The starting design was an antibody Fv directed at the PqqA binding protein from Gammaproteobacteria. All structures and binding outcomes described here were computed, not measured.

Target sequence: MIENHHIINIAPLHRFQWEEAQQCFVILYPEGMVQLNPTAGEILRRCDGQRCVTDIVRDLQNTFPEGGNAIAADVSDFLEAAQEHGWISIK

Starting design: VH: EVQLVQSGAEVKKPGSSVKVSCKASGGTFSRLSINWVRQAPGQGLEWMGGILLKFGIINYAQKFQGRVTITADESTSTAYMELSSLRSEDTAVYFCARPLKRFLAGFDIWGQGTMVTVSS VL: QSVLTQPPSASGTPGLRVTISCSGSSSNIGRSDVNWYQHLPGTAPKLLIHSNNKRASGVPDRFSGSKSGTSASLAISGLQSEDEADYYCAAYDYRLKGVVFGGGTKLTVL

Predicted complex (target, then binder):
Amino acid sequence: MIENHHIINIAPLHRFQWEEAQQCFVILYPEGMVQLNPTAGEILRRCDGQRCVTDIVRDLQNTFPEGGNAIAADVSDFLEAAQEHGWISIK
Amino acid sequence: EVQLVQSGAEVKKPGSSVKVSCKASGGTFSRLSINWVRQAPGQGLEWMGGILLKFGIINYAQKFQGRVTITADESTSTAYMELSSLRSEDTAVYFCARPLKRFLAGFDIWGQGTMVTVSS
Amino acid sequence: QSVLTQPPSASGTPGLRVTISCSGSSSNIGRSDVNWYQHLPGTAPKLLIHSNNKRASGVPDRFSGSKSGTSASLAISGLQSEDEADYYCAAYDYRLKGVVFGGGTKLTVL
């Protein structure tokens, strides 16, 4: 279970980047690539090994004020999925 | 609770495509992870891929990469699996299924299966 | 070849105990939870065990699962004739980024 104080980073051997040809965010890993929708991409770009979950939520709320209280739930749901897929590491 | 109902059996020629539907009822469709598993005659279960619509997450098994397309339509609560360039070895029963917990955990709800026969 | 290795067949006598093994690697069983399915011909697979050793809803307590290192085991005690089925282990593989199944074990009850 991911908690608010956990620091989130991209997992080893994975790269998060914008793909100009695809016009989307992606995760690259040795065996392939995963395309991400804008919601997932904006969360992952803040997974920098320095921000905790609370910081990520706060940053997203400041950047997308129209998202309001729904942002915390979306971040929590996404980070659980990302951990399950092995895209992130938690400290 | 959550139920998954699939489209009916299909007979297809080699080289064509098939698109199997999986309609979900119960629960919130965008939060469901819908996975596709097939079983060819005399063979074991084989995961093909899955979709979680809320975050646009789509995974394909390497074996099917390039031939399988998984999509979903939130307005009809329906997921789709399309397999192209069909061969006789693609003859199988195709199941949709959803995980019990988390997004990739054990599949506790299954559709009834769709038989796809590929023959000349 | 299946990523997870199971014996292709097993047999047991009614009332006795049978075990089915599942061998994987550090990228799957060694790192993720093992699930077990029962599959009867003409039906959808049925989840028996999830989270390595937890029975799914409605599964009799004579079914149990365990995991050690990169291997897992399904045990069926008090074997009954309706237990005759195919049994599959499964786990997520972090290297392949997908769910992998064992080749299946056909259980015959004699």

Numbering is sequential along each chain. Binder residues are marked HC (heavy chain) or LC (light chain), and unmarked residues belong to the target.

The Fv sat against an acidic helix, with HC Arg31, HC Lys54 and HC Arg102 forming salt bridges among Asp74, Asp77 and Glu80. HC Phe55 lay against Thr39, Asp77 and Phe78. CDR-H3 and CDR-L3 met around Glu84 and His85, and CDR-L3 also reached His14, Tyr29 and Glu31.

## HC Leu52

The variant with isoleucine in place of HC Leu52 was predicted to bind better than the start and became the baseline, the design on which further replacements were made. Leucine had only grazed Ala81, while isoleucine grazed His85 too. Nearby in CDR-H2, HC Ile58 gained a backbone hydrogen bond with Gln35, and HC Asn59 switched its hydrogen bond from His85 to Tyr29. HC Arg31 took over the Glu80 salt bridge from HC Arg102. The β-branched side chain may have helped by reseating the loop.

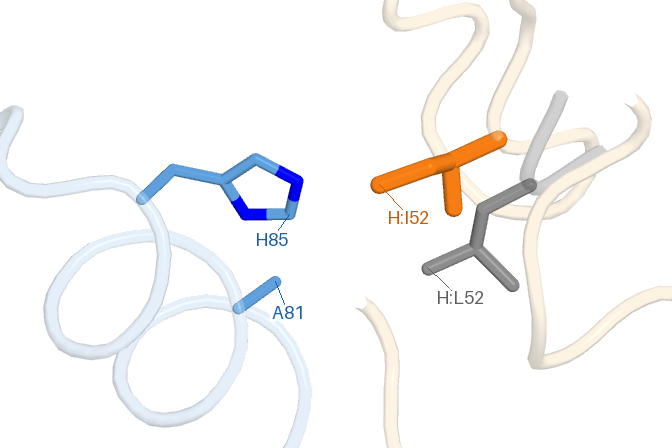
Isoleucine (new, orange) in place of HC Leu52 (old, gray), with target Ala81 and His85 in blue. Only one of the repeated predictions is pictured each time, with dashes for its possible hydrogen bonds; the description keeps to bonds found in a majority of the models.

## LC Ser32

With phenylalanine in place of LC Ser32, predicted binding was weaker than for the baseline, which was retained. Neither residue made steady target contact from this CDR-L1 position. LC Tyr94 lost its contacts with Glu84 and His85, and HC Asn59 left Val34, suggesting an indirect cost of the added bulk.

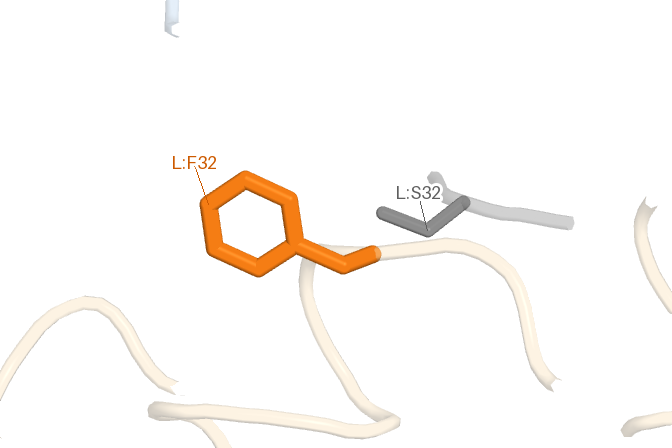
Phenylalanine in place of LC Ser32, with no target residue close enough to show.

## LC Lys97

Taking on glycine in place of LC Lys97 brought a large predicted improvement, and this variant became the baseline. Lysine had lain against His14 and Tyr29, hydrogen bonding to His14 and the Gly86 backbone. Glycine merely brushed Tyr29, and hydrogen bonds from HC Asn59 and LC Tyr92 also disappeared. The contacts did not explain the gain, though confining a long, charged side chain here may have cost more than its bonds repaid.

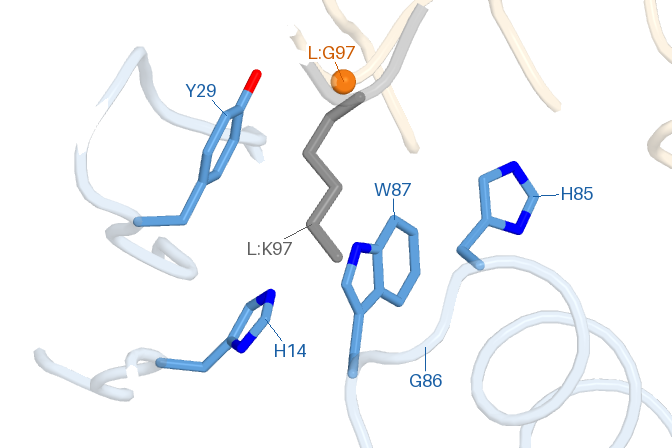
Glycine in place of LC Lys97, with His14, Tyr29, His85, Gly86 and Trp87.

## HC Arg31, LC Tyr92 and LC Gly97

This variant combined glutamate in place of HC Arg31, glycine in place of LC Tyr92 and aspartate in place of LC Gly97. It was predicted to bind far more weakly and was dropped. HC Glu31 put a negative charge beside Asp77, where arginine had paired with Asp77 and Glu80, and LC Gly92 lost the packing against His85. These losses plausibly outweighed new hydrogen bonds from LC Asp97 to His85 and Trp87, although no replacement was tested alone.

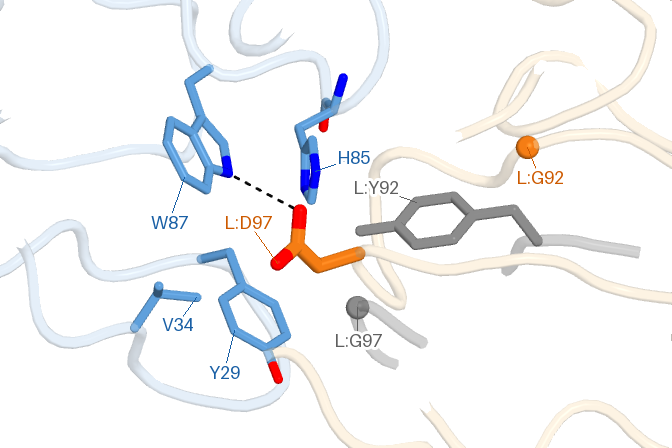
Aspartate in place of LC Gly97 and glycine in place of LC Tyr92, with Tyr29, Val34, His85 and Trp87.

## HC Arg31, HC Phe55 and HC Phe103

Tyrosine in place of HC Arg31, valine in place of HC Phe55 and isoleucine in place of HC Phe103 together greatly impaired modelled binding and were not kept. HC Tyr31 lost both salt bridges, and HC Ile103 lost the contacts with Glu80, Ala81 and Glu84. HC Val55 still met Asp77 and Phe78 but gave up Asn37, Thr39, Ala40 and Asp74. Lost charge and reduced packing could both have contributed.

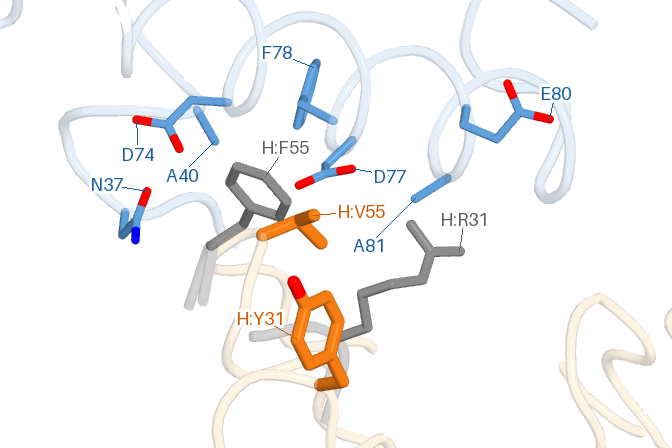
Valine in place of HC Phe55 and tyrosine in place of HC Arg31, with target residues including Asn37, Asp77, Phe78 and Glu80.

## Isoleucine at HC 102

Isoleucine in place of HC Arg102 sharply reduced predicted affinity and was set aside. Arginine had only skimmed Glu84, whereas isoleucine packed against Asp77. The salt bridge from HC Arg31 to Glu80 and the backbone bond from HC Ile58 to Gln35 were lost. Positive charge near the acidic helix may have mattered even without a steady salt bridge.

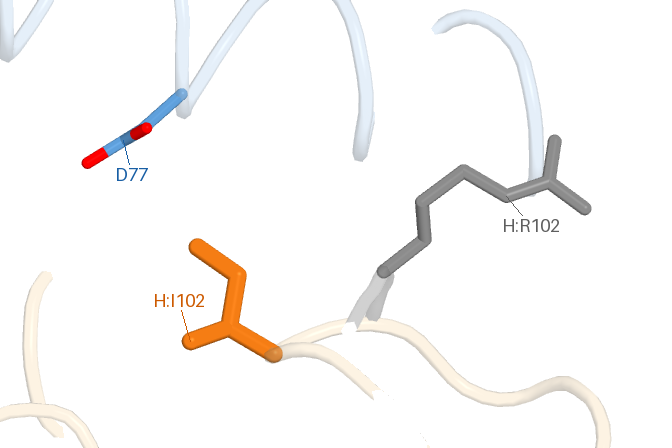
Isoleucine in place of HC Arg102 beside Asp77, with the old binder overlaid on the new pose.

## Proline at HC 102

The variant with proline in place of HC Arg102 was expected to bind far worse, so arginine stayed. Proline made no lasting target contact. The same two bonds broke, as did one from LC Leu96 to Tyr29, although HC Ile57 gained contact with Leu36. Charge removal was again a plausible cause, perhaps compounded by a constrained CDR-H3 backbone.

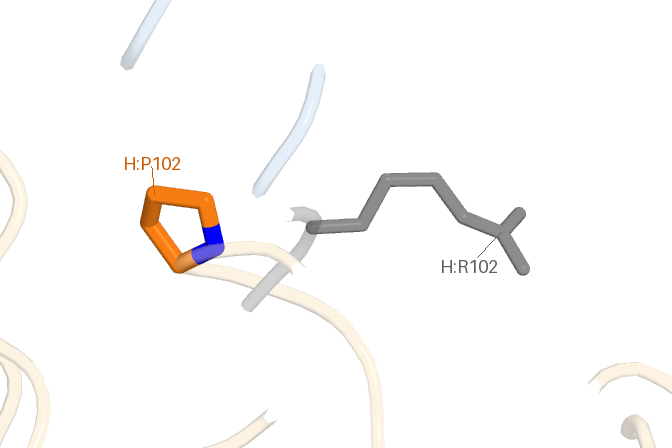
Proline in place of HC Arg102, with the old binder overlaid and no target residue in range.

## HC Phe103

With valine in place of HC Phe103, computed binding was about level with the baseline, which was retained. The ring had covered Glu80, Ala81 and Glu84, while valine hardly reached Glu84. Two backbone hydrogen bonds to Glu84 and the bridge from HC Arg31 to Glu80 also went, suggesting that these contacts were dispensable.

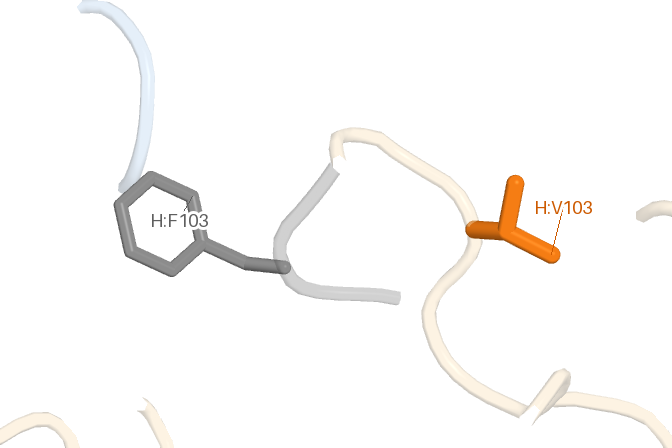
Valine in place of HC Phe103, with the old binder overlaid and no target residue in range.

## HC Arg31, HC Gly56 and HC Ile57

Taking on lysine in place of HC Arg31, glutamate in place of HC Gly56 and alanine in place of HC Ile57 improved predicted binding, and all three entered the baseline. HC Lys31 kept the Asp77 salt bridge but not the one to Glu80. HC Glu56 rested against Asn37, which glycine had only brushed, and HC Ala57 held Trp87 while releasing Phe78. HC Asn59 gained packing against Val34, and LC Leu96 against Glu31. CDR-H2 may have fitted better, but no single replacement could be credited.

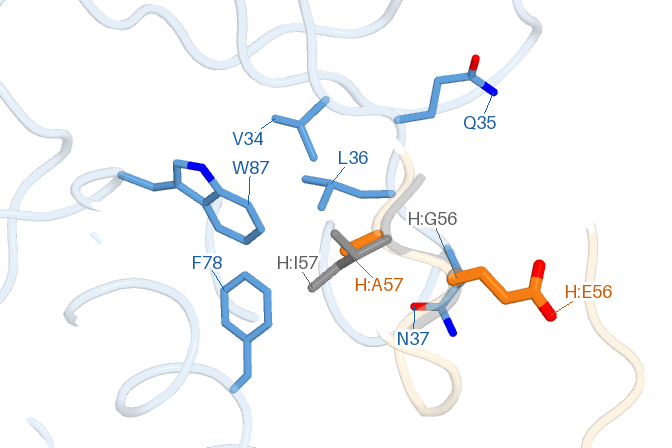
Alanine in place of HC Ile57 and glutamate in place of HC Gly56, with Val34 through Asn37, Phe78 and Trp87.

## HC Ile52, HC Glu56 and LC Tyr92

This variant carried phenylalanine in place of HC Ile52 and leucine in place of both HC Glu56 and LC Tyr92. It bound far more weakly in the model and was dropped. HC Phe52 packed against Ala81 and LC Leu92 retained His85, but HC Leu56 loosened from Asn37. HC Lys31 lost Asp77 and HC Ala57 lost Trp87. Extra bulk in CDR-H2 was one possible cause.

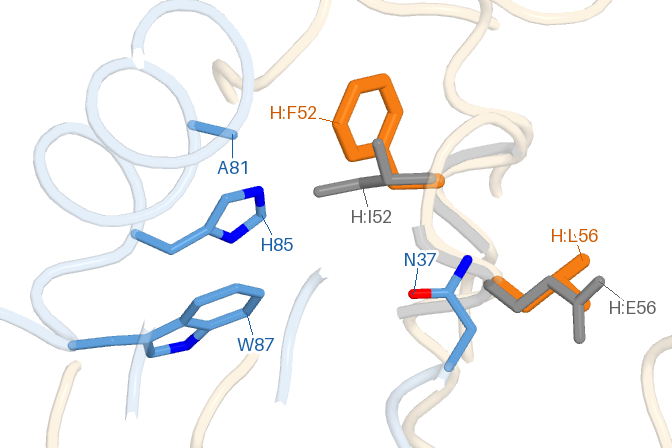
Leucine in place of HC Glu56 and phenylalanine in place of HC Ile52, with Asn37, Ala81, His85 and Trp87.

## HC Phe55, LC Tyr92 and LC Leu96

Leucine in place of HC Phe55, arginine in place of LC Tyr92 and phenylalanine in place of LC Leu96 severely impaired predicted binding and were discarded. The pose shifted, with HC Leu55 leaving Asn37, Thr39 and Ala40 for Ala81, Ala82, His85 and Trp87. LC Arg92 gained hydrogen bonds to Tyr29 and His85, but LC Phe96 lost its backbone bond to Tyr29 and HC Lys31 lost Asp77. The HC Phe55 ring may have anchored the pose, though its role was not isolated.

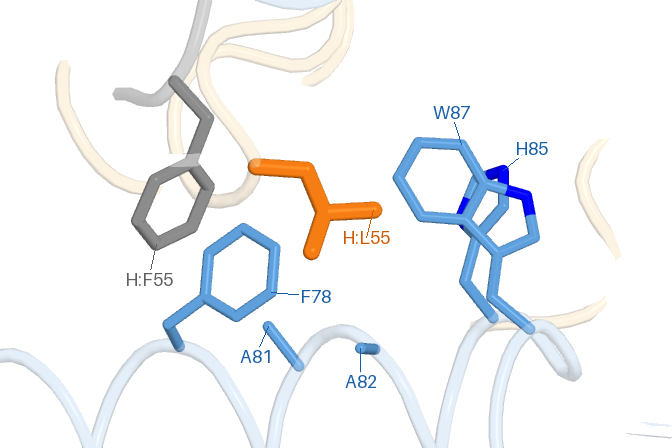
Leucine in place of HC Phe55, with Phe78, Ala81, Ala82, His85 and Trp87 and the old binder overlaid.

## Lysine at HC 102

Lysine in place of HC Arg102 was roughly neutral for predicted affinity and was not adopted. Both residues only skimmed Glu84, and HC Lys31 lost its Asp77 bridge without evident cost. Set beside isoleucine and proline, this result suggested that HC 102 needed a flexible, positively charged side chain.

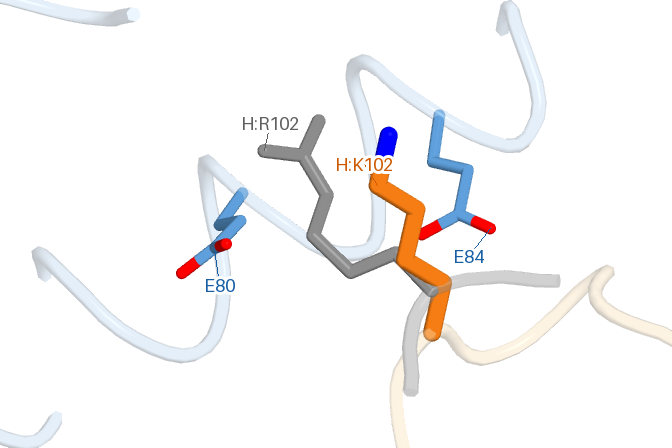
Lysine in place of HC Arg102, with Glu80 and Glu84.

## LC Gly97

The variant with asparagine in place of LC Gly97 was predicted to bind about equally, so glycine stayed. Asparagine hydrogen bonded to His14 and lay against Tyr29, much as lysine had, while other contacts were both gained and lost. This pointed to lysine's length or charge as the earlier liability.

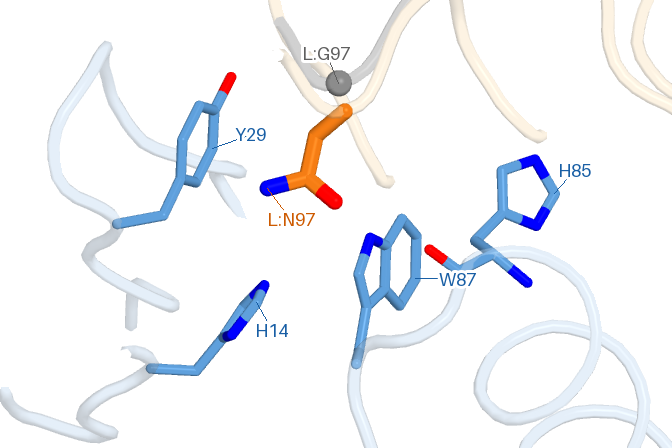
Asparagine in place of LC Gly97, with His14, Tyr29, His85 and Trp87.

## LC Leu96

With alanine in place of LC Leu96, modelled binding was about level with the baseline, and leucine was retained. The backbone hydrogen bond to Tyr29 survived, and the lost packing against Glu31 apparently mattered little.

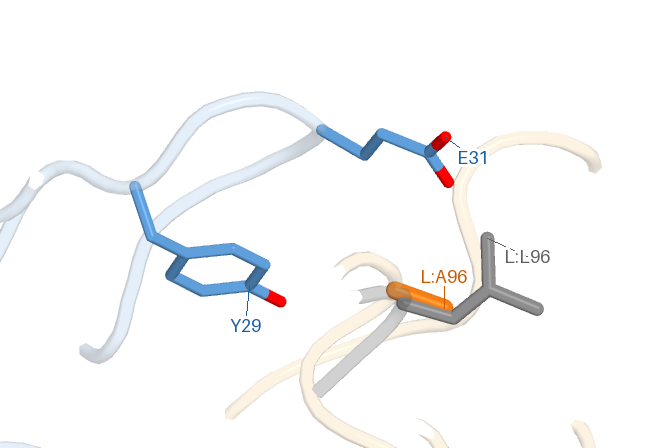
Alanine in place of LC Leu96, with Tyr29 and Glu31.

## LC Arg95

Taking on leucine in place of LC Arg95 left predicted binding essentially unchanged, and the baseline stood. The Glu31 salt bridge gave way to glancing contact with Tyr29 and Glu31, so that charge pair probably added little.

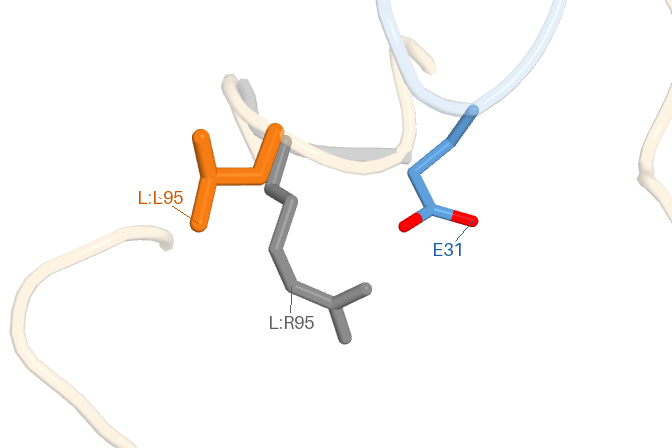
Leucine in place of LC Arg95, with Glu31.

## Final design

The best design carried HC Lys31, HC Ile52, HC Glu56, HC Ala57 and LC Gly97, and was predicted to bind far better than the start.

Final sequence: VH: EVQLVQSGAEVKKPGSSVKVSCKASGGTFSKLSINWVRQAPGQGLEWMGGIILKFEAINYAQKFQGRVTITADESTSTAYMELSSLRSEDTAVYFCARPLKRFLAGFDIWGQGTMVTVSS VL: QSVLTQPPSASGTPGLRVTISCSGSSSNIGRSDVNWYQHLPGTAPKLLIHSNNKRASGVPDRFSGSKSGTSASLAISGLQSEDEADYYCAAYDYRLGGVVFGGGTKLTVL

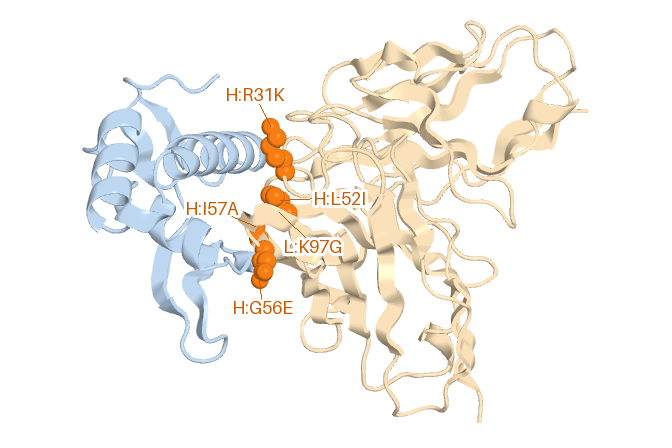
The final complex, with the target pale blue, the binder pale orange and the changed side chains as orange spheres.

## What the target wanted

The predictions favored positive side chains facing the acidic helix: lysine or arginine at HC 31 and HC 102, alongside the unvaried HC Lys54. They also favored CDR-H2 backbone bonds to Gln35 and Asn37, with isoleucine at HC 52 and phenylalanine at HC 55 against Thr39, Ala40 and Phe78. Evidence for HC 31, HC 55, HC Glu56 and HC Ala57 came only from combined replacements.

HC Leu104, LC Tyr92 and LC Tyr94 supplied hydrophobic and aromatic packing around His85, while LC 97 did best with a small, neutral residue. HC 103, LC 95 and LC 96 each tolerated a smaller side chain. The predictions argued against lysine at LC 97, phenylalanine at LC 32 and nonpolar residues at HC 102, and less certainly against an acid at HC 31, a ring at HC 52 or a smaller side chain at HC 55.